The target is TonB from Pseudomonadota, a protein that relays energy to transporters in the bacterial outer membrane. The sequence used here may represent just one domain.

Target sequence: MQHAFHRALNVAAIAAAMALSQPVFAGNPIKRVDPVYPAEAARAGTTGYVEVEYSVGPDGKVTDVSVVDAKPGRVFVAAAVKAVKQWEFAPGESHGKVKLEFKL

The binder is a nanobody (VHH) of 120 residues. Both chains are numbered sequentially, without an antibody numbering scheme.

Starting nanobody: QVQLQESGGGLVQAGGSLRLSCAASGSISGFDLIDWDRQAPGKQRELVATIFRRGITNYADSVKGRFTISRDNAKNTVYLQMNSLKPEDTAVYYCNAGRVGEDFRGYSYWGQGTQVTVSS

Here is the predicted structure of the unmutated complex.
């Protein structure tokens, strides 16, 4: 016979709210702009993706866009960044990440 | 504007290795990506390898498993380690630093290139 003792840790959790800088993730954009497929890539039948991170300012506008990954290299990067820079969100500072697919 | 200088090219036997360097005159942290491209005489420039700001890498199928791109932010330098070299790898190799400007255009800054010759 094995005795199981349960011990509750009596931690008086002082809810010092963890107001440390956790990122607020953006929801869906309220205004979306699709990327323009680069003409040379369309003619060559090139497909791929771009993954970006972005910051949203207090007015809901995109303030910064960073490329995280892309394939092939630089082919779609400018189109993706141009599109995401034109997105708009609900007011309030936030951050987001998106993978934009380029399919023919 | 940042200036780029490639080095480390030369003549090597098939199956050999070379390490290329791309030294920048300033910080490389402001670029979205850094590429190695190559161009053989009479051929179109070919993308070989890419490293992104956060360290993810991509390779052309023709070099995957043989070439490795890396960076040293403290030295403002990007490297291309080339192993198991083939005569088909003979080309001028260029580094390219790219960013997207506030006008939403892609800007590229190219080095002058370094010759790699692989003999059989």
């Amino acid at each position: 016979m094995q005795h199981a003792f349960h011990r509750a840790l009596n931690v008086a959790a002082i809810a010092a709210a963890m107001a440390l800088s956790q990122p607020v993730f953006a929801g869906n954009p309220i205004k979306r702009v699709d990327p323009v497929y680069p003409a040379e890539a369309a003619r060559a039948g090139t497909t791929g993706y771009v993954e970006v991170e972005y910051s949203v300012g207090p007015d809901g506008k995109v303030t910064d866009v960073s490329v995280v990954d892309a394939k092939p290299g630089r082919v779609f990067v400018a189109a993706a960044v141009k599109a995401v820079k034109q997105w708009e969100f609900a007011p309030g500072e936030s951050h987001g990440k998106v993978k934009l697919e380029f399919k023919l | 504007q940042v200036q780029l200088q490639e080095s480390g090219g030369g003549l090597v036997q098939a199956g050999g290795s070379l390490r290329l360097s791309c030294a920048a005159s300033g910080s490389i942290s402001g670029f979205d990506l850094i590429d190695w491209d190559r161009q053989a005489p009479g051929k179109q420039r070919e993308l070989v390898a890419t490293i992104f700001r956060r360290g993810i890498t991509n390779y052309a199928d023709s070099v995957k498993g043989r070439f490795t791109i890396s960076r040293d932010n403290a030295k403002n330098t990007v490297y291309l380690q080339m192993n198991s070299l083939k005569p088909e790898d003979t080309a001028v190799y260029y580094c390219n630093a790219g960013r997207v400007g506030e006008d939403f255009r892609g800007y590229s800054y190219w080095g002058q290139g370094t010759q790699v010759t692989v003999s059989s």

The site on TonB has three parts: strands carrying Y49, E53 and S66 through K71, a loop at P72 and G73, and a helical surface carrying R74, V77, A78, V81, K82 and K85. In the starting design, the nanobody's CDR2 lies against the strands, its CDR3 meets the helix, and residues from CDR1 and the framework gather around TonB's R74.

Each mutant is built on the best design so far, the incumbent, and compared with it. All structures and effects described here are computed predictions, judged at the interface, and none has been measured.

## Mutant 1: L33→F

Q: The nanobody's L33, in CDR1, rests against G73 and R74 of TonB. What happens when L33→F puts an aromatic ring there?

A: The mutant ranks far worse, and no reliable binding pose emerges. Glycine has no side chain, so L33 lies close to the target's backbone, where a larger, rigid ring may not fit. The starting design remains the incumbent.

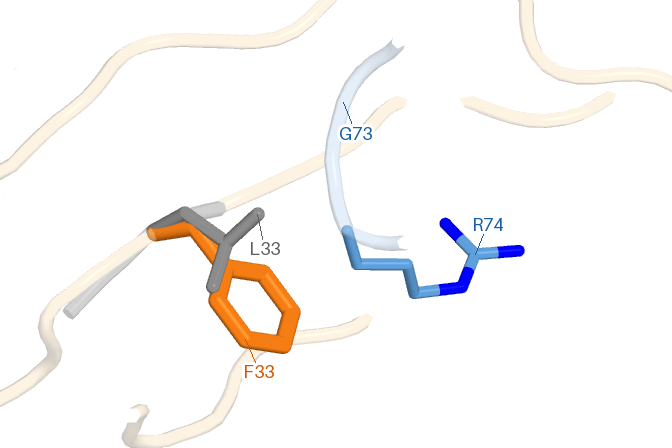
L33→F laid onto the earlier pose beside TonB's G73 and R74, with the old side chain gray, the new one orange and target residues blue. The close-ups each come from a single predicted structure, whose polar contacts are dashed; the text follows the consensus of the predictions, so the two can differ.

## Mutant 2: D35→Y and R53→Y

Q: In CDR1, D35 forms a salt bridge with the target's R74, while the nanobody's R53, in CDR2, has no lasting contact with TonB. How do D35→Y and R53→Y fare together?

A: The predicted effect is strongly negative, and the complex cannot be modelled with confidence. Losing the negative charge that pairs with R74 is a likely cause, though this mutant cannot separate the two mutations. Neither is kept.

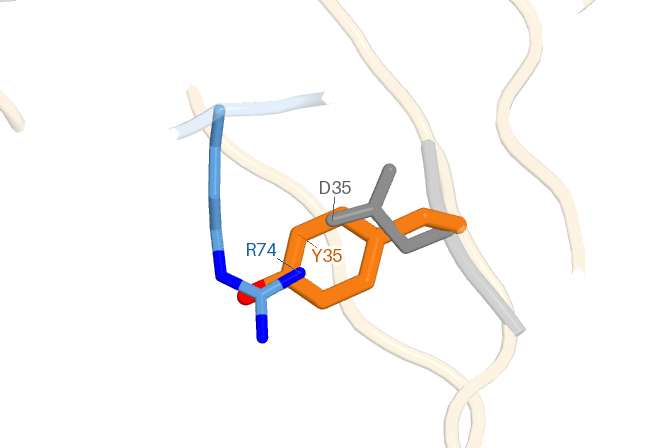
D35→Y laid onto the earlier pose, with the target's R74.

## Mutant 3: F104→Y

Q: F104, in CDR3, lies against K82 and K85 on the target's helix. Does the hydroxyl added by F104→Y make a difference?

A: The mutation is predicted to be neutral. Y104 still meets both lysines and also touches V81. Either ring can lie along the hydrocarbon part of a lysine, and the hydroxyl appears to add little. The incumbent keeps F104.

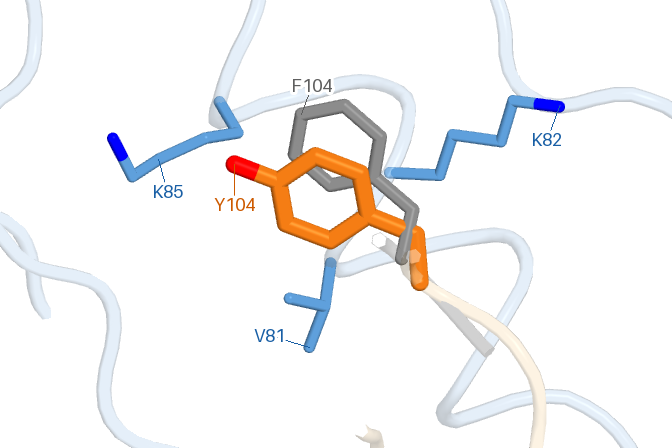
F104→Y with V81, K82 and K85 of the target.

## Mutant 4: F52→L

Q: F52, in CDR2, covers the TonB strand at V67, V68, D69 and A70. What follows from F52→L, which stays hydrophobic but gives up the ring?

A: This mutant ranks far better and becomes the incumbent. L52 itself touches less of the strand, just V68 and D69. Elsewhere, however, the nanobody's D35 gains a hydrogen bond to the backbone of TonB's R74, and its N58 comes to rest against the target's K71. The smaller side chain probably lets the surrounding surfaces settle together, so a residue's own contacts are an incomplete guide to its value.

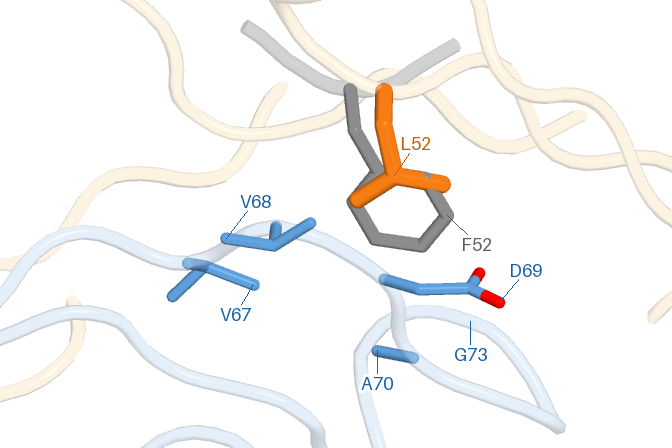
F52→L with the target's V67 through A70 and G73.

## Mutant 5: L33→M and F104→Y

Q: In the incumbent, L33 still meets TonB's G73 and R74, while F104 now lies against the target's D64, V65, V81 and K85. What comes of pairing L33→M with F104→Y?

A: The pair is predicted to be strongly deleterious, leaving no dependable pose, and is dropped. F104→Y was neutral alone, so suspicion falls on methionine, which is longer than leucine and lacks its branch. That inference is tentative, because the contacts of F104 have shifted since the earlier test.

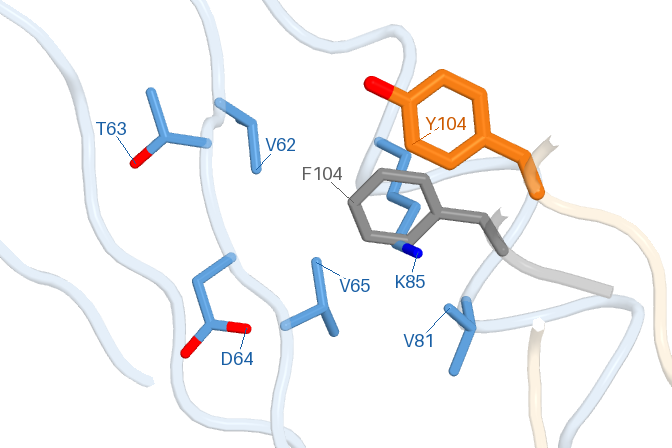
F104→Y with the target's V62 through V65, V81 and K85.

## Mutant 6: L33→S and L52→P

Q: L33→S puts a small polar residue against the target's G73 and R74, and L52→P places a proline where leucine touches V68 and D69. How does the combination rank?

A: It ranks worse, so both leucines stay. S33 only grazes TonB's V77, and P52 lies on V67 and V68. The interface rearranges: the nanobody's D32 reaches V81, and its R53 forms a salt bridge with the target's D64 and a hydrogen bond to the backbone of V65.

Meanwhile, the nanobody loses the hydrogen bonds from D35 to the R74 backbone and from N58 to D69, along with the packing of N96 against R74. The new contacts apparently fail to make up for these, and either mutation could be responsible.

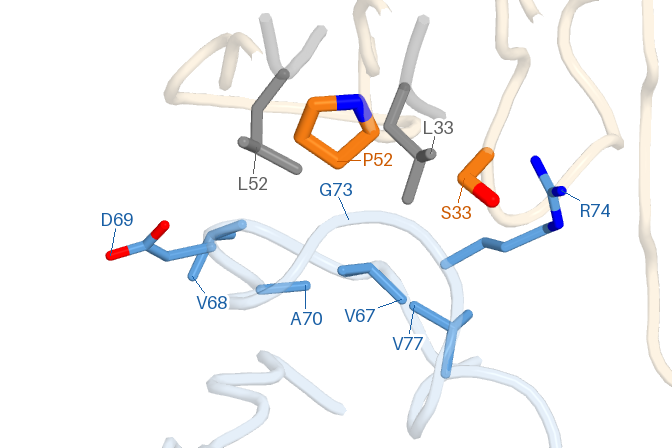
L52→P and L33→S with the target's V67 through A70, G73, R74 and V77.

## Mutant 7: R54→E

Q: R54, in CDR2, makes a salt bridge with TonB's E53. What does reversing its charge with R54→E do?

A: The predicted effect is large and negative, with no trustworthy pose. The mutation removes the bridge and would bring two carboxylates together, which plausibly explains the result. R54 stays.

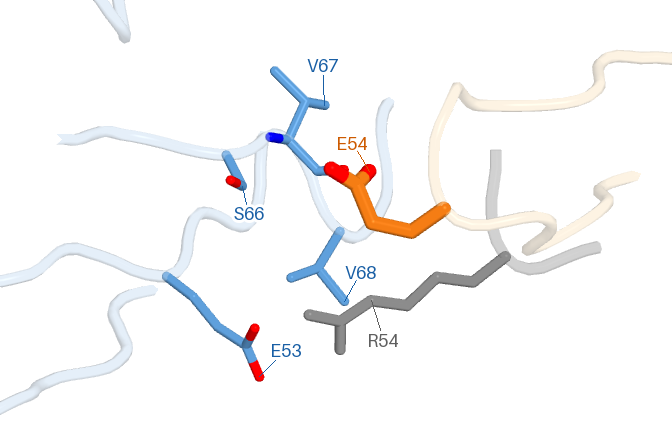
R54→E with the target's E53, S66, V67 and V68.

## Mutant 8: N58→K

Q: N58, in CDR2, hydrogen bonds to the target's D69 and the backbone of A70, and leans on K71. How does the positive charge of N58→K suit these neighbours?

A: The mutant ranks far worse and yields no convincing complex. Lysine could in principle pair with D69, but it may be too long for this spot, and its charge would sit near K71. The incumbent is unchanged.

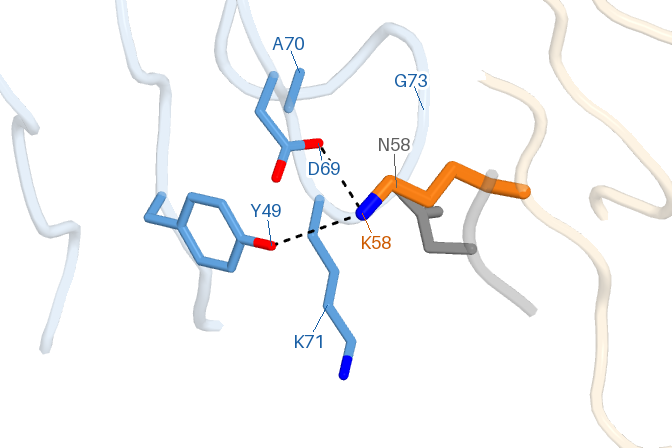
N58→K with the target's Y49, D69, A70, K71 and G73.

## Mutant 9: N58→Q

Q: N58→Q keeps the amide that meets TonB's D69, A70 and K71, but lengthens the side chain by one carbon. Does length matter here?

A: The mutation is predicted to be deleterious, though less so than lysine, and is not kept. Q58 makes the same contacts as asparagine. Elsewhere, the nanobody's N96 loses touch with R74, and its K64 moves away from the like-charged K71 of TonB, which ought to help. The contacts therefore explain little, although the extra length may nudge the nanobody out of position.

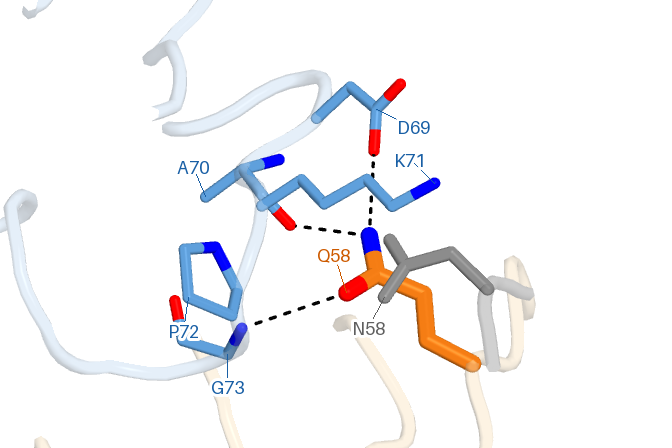
N58→Q with the target's D69 through G73.

## Mutant 10: I56→L and S108→F

Q: I56, in CDR2, sits against the target's V68 and D69, and S108, in CDR3, only brushes R74. What is the effect of I56→L with S108→F?

A: The predicted effect is negative, and the incumbent stands. F108 does pack against R74, while L56 retains D69 but loses V68. Isoleucine's branching may suit the strand better, or the new ring may sit awkwardly despite its contact. The paired mutations leave this unresolved.

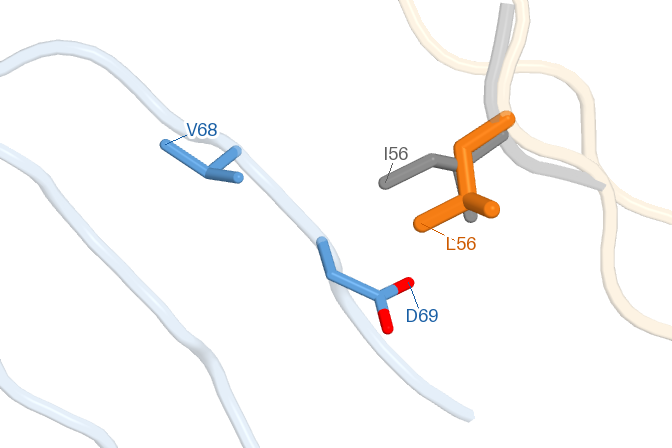
I56→L with the target's V68 and D69.

## Mutant 11: T50→Y

Q: T50, in CDR2, touches G73 in TonB's loop. What happens with the larger side chain of T50→Y?

A: The mutant ranks far worse, with no credible pose, so threonine stays. As at the nanobody's position 33, the surface facing G73 seems to leave too little room for an aromatic ring.

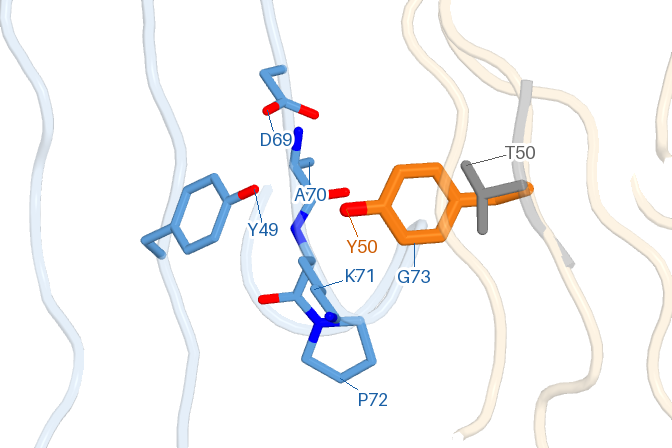
T50→Y laid onto the earlier pose, with the target's Y49 and D69 through G73.

## Mutant 12: R54→S and N58→K

Q: R54→S replaces the partner of TonB's E53 with a small neutral residue, and N58→K alters the side chain that meets D69, A70 and K71. How do they behave together?

A: They are predicted to be strongly deleterious, give no reliable pose and are discarded. N58→K had this effect alone, so the result says little about serine at position 54, except that it does not rescue the lysine.

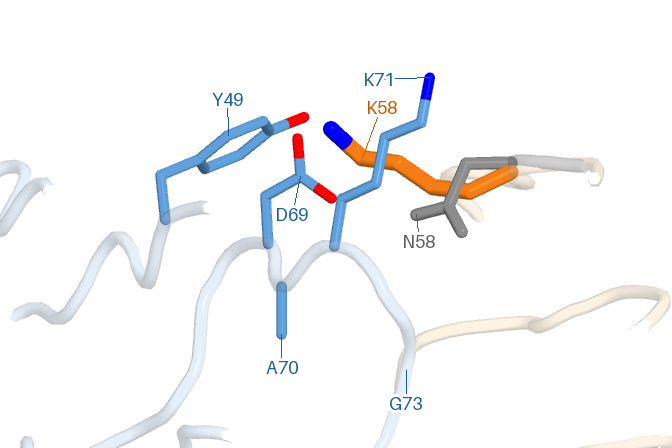
N58→K laid onto the earlier pose, with the target's Y49, D69, A70, K71 and G73.

## Mutant 13: D35→Y

Q: In the incumbent, D35 touches TonB's G73 and engages R74 through both a salt bridge and a backbone hydrogen bond. What does D35→Y do on its own?

A: It ranks far worse, and the nanobody cannot be placed with confidence. The mutation is thus damaging even without R53→Y. Tyrosine cannot form the salt bridge and probably crowds the loop as well. D35 is retained.

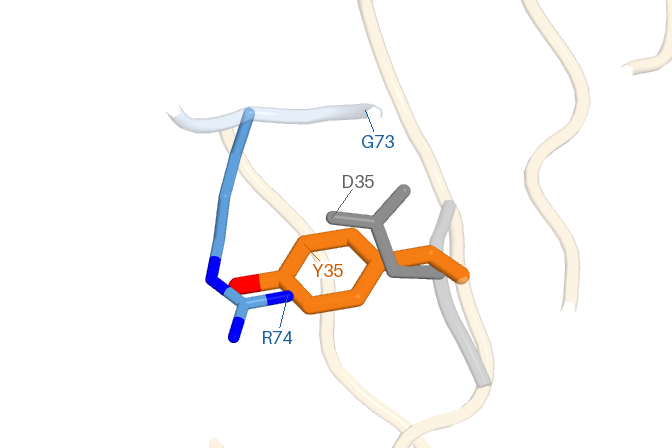
D35→Y laid onto the earlier pose, with the target's G73 and R74.

## Mutant 14: L52→Y

Q: L52 rests on the target's V68 and D69. How does L52→Y, an aromatic ring with a polar tip, compare?

A: The predicted effect is strongly negative, and no dependable pose is found. Both aromatic residues tried here rank well below leucine, suggesting a space that suits a medium-sized aliphatic side chain. The incumbent keeps L52.

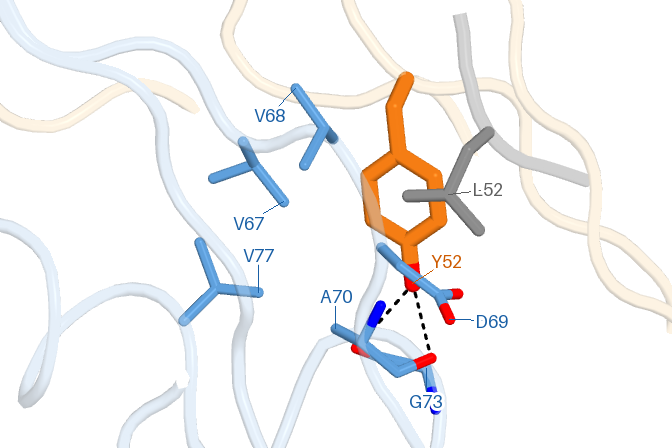
L52→Y with the target's V67 through A70, G73 and V77.

## Mutant 15: N58→H

Q: N58→H offers an imidazole ring in place of the amide that bonds to TonB's D69 and the A70 backbone and touches K71. Where does histidine rank?

A: It is predicted to be beneficial, and this mutant becomes the incumbent. H58 keeps the hydrogen bond to D69 and the packing against K71, but gives up the bond to A70, so the contacts alone do not explain the gain. Perhaps a compact, mostly uncharged ring fits beside K71 better than an amide or the longer, flexible lysine.

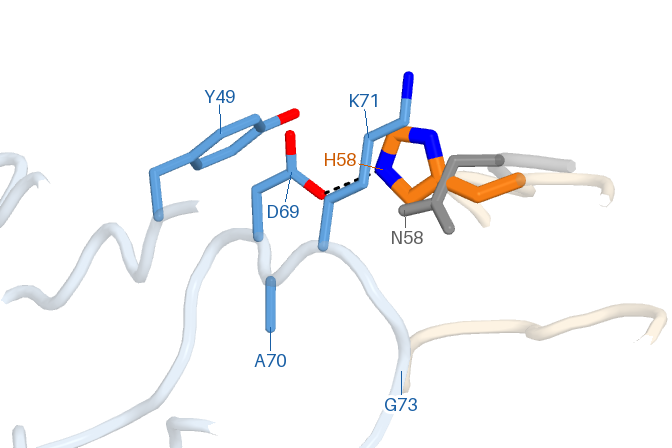
N58→H with the target's Y49, D69, A70, K71 and G73.

## Mutant 16: G98→F and G101→L

Q: Neither G98 nor G101, both in CDR3, makes a persistent contact with TonB. What happens when G98→F and G101→L give them hydrophobic side chains?

A: The mutant ranks far better, and both mutations are carried forward. F98 packs against the target's R74 and V77, whereas L101 makes no lasting contact. The nanobody's R54 gains contact with V68 and its V100 with A78, while F104 leaves V81.

The new ring may fill unused space against the helix, and replacing glycines may also stiffen CDR3. Neither mutation is tested alone, so the gain belongs to the pair.

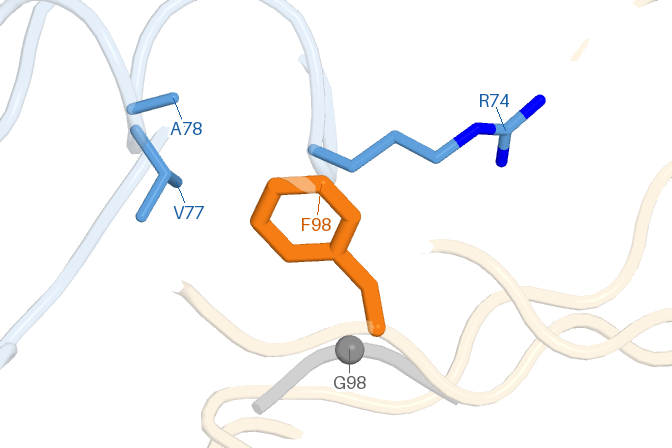
G98→F with the target's R74, V77 and A78.

## The resulting design

The best design overall is mutant 16, which carries F52→L, N58→H, G98→F and G101→L. It ranks far better than the start, and its interface is predicted with confidence.

Final nanobody: QVQLQESGGGLVQAGGSLRLSCAASGSISGFDLIDWDRQAPGKQRELVATILRRGITHYADSVKGRFTISRDNAKNTVYLQMNSLKPEDTAVYYCNAFRVLEDFRGYSYWGQGTQVTVSS

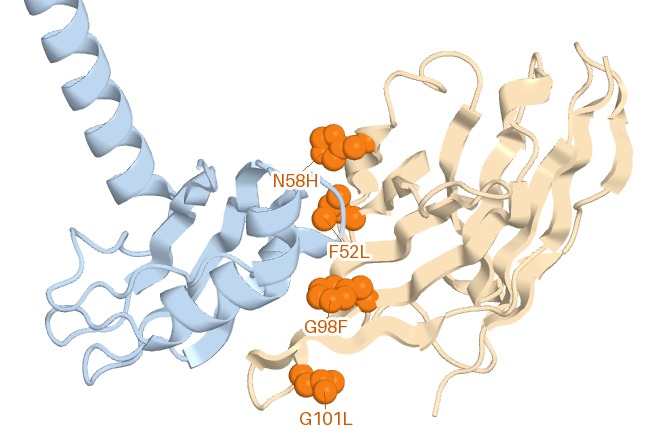
The whole final complex, with TonB pale blue, the nanobody pale orange and side chains that differ from the start shown as orange spheres.

## What TonB wants from a binder

The predictions favor a binder organized around TonB's R74. In the final design, the nanobody's acidic D35 and D37 form salt bridges with it, while L33, N96, F98 and W110 pack around it. Beside the target's G73, the existing L33 and T50 are preferred over every replacement tried.

Along the strands, the models favor leucine at nanobody position 52 and a compact hydrogen-bonding residue at 58, best of all histidine, both facing TonB's D69. They also retain I56 against D69 and the positive R54 opposite E53.

On the helix, the favored design offers hydrophobic side chains: F98 against V77, V100 against V77, A78 and V81, and F104 against K82 and K85, where tyrosine ranked about equally in the starting design. F98 is supported only together with L101.

The predictions argue against aromatic bulk at nanobody positions 33, 35, 50 and 52, a negative charge at 54, and long, flexible side chains at 58. Whether these preferences hold in a real complex remains for experiment to show.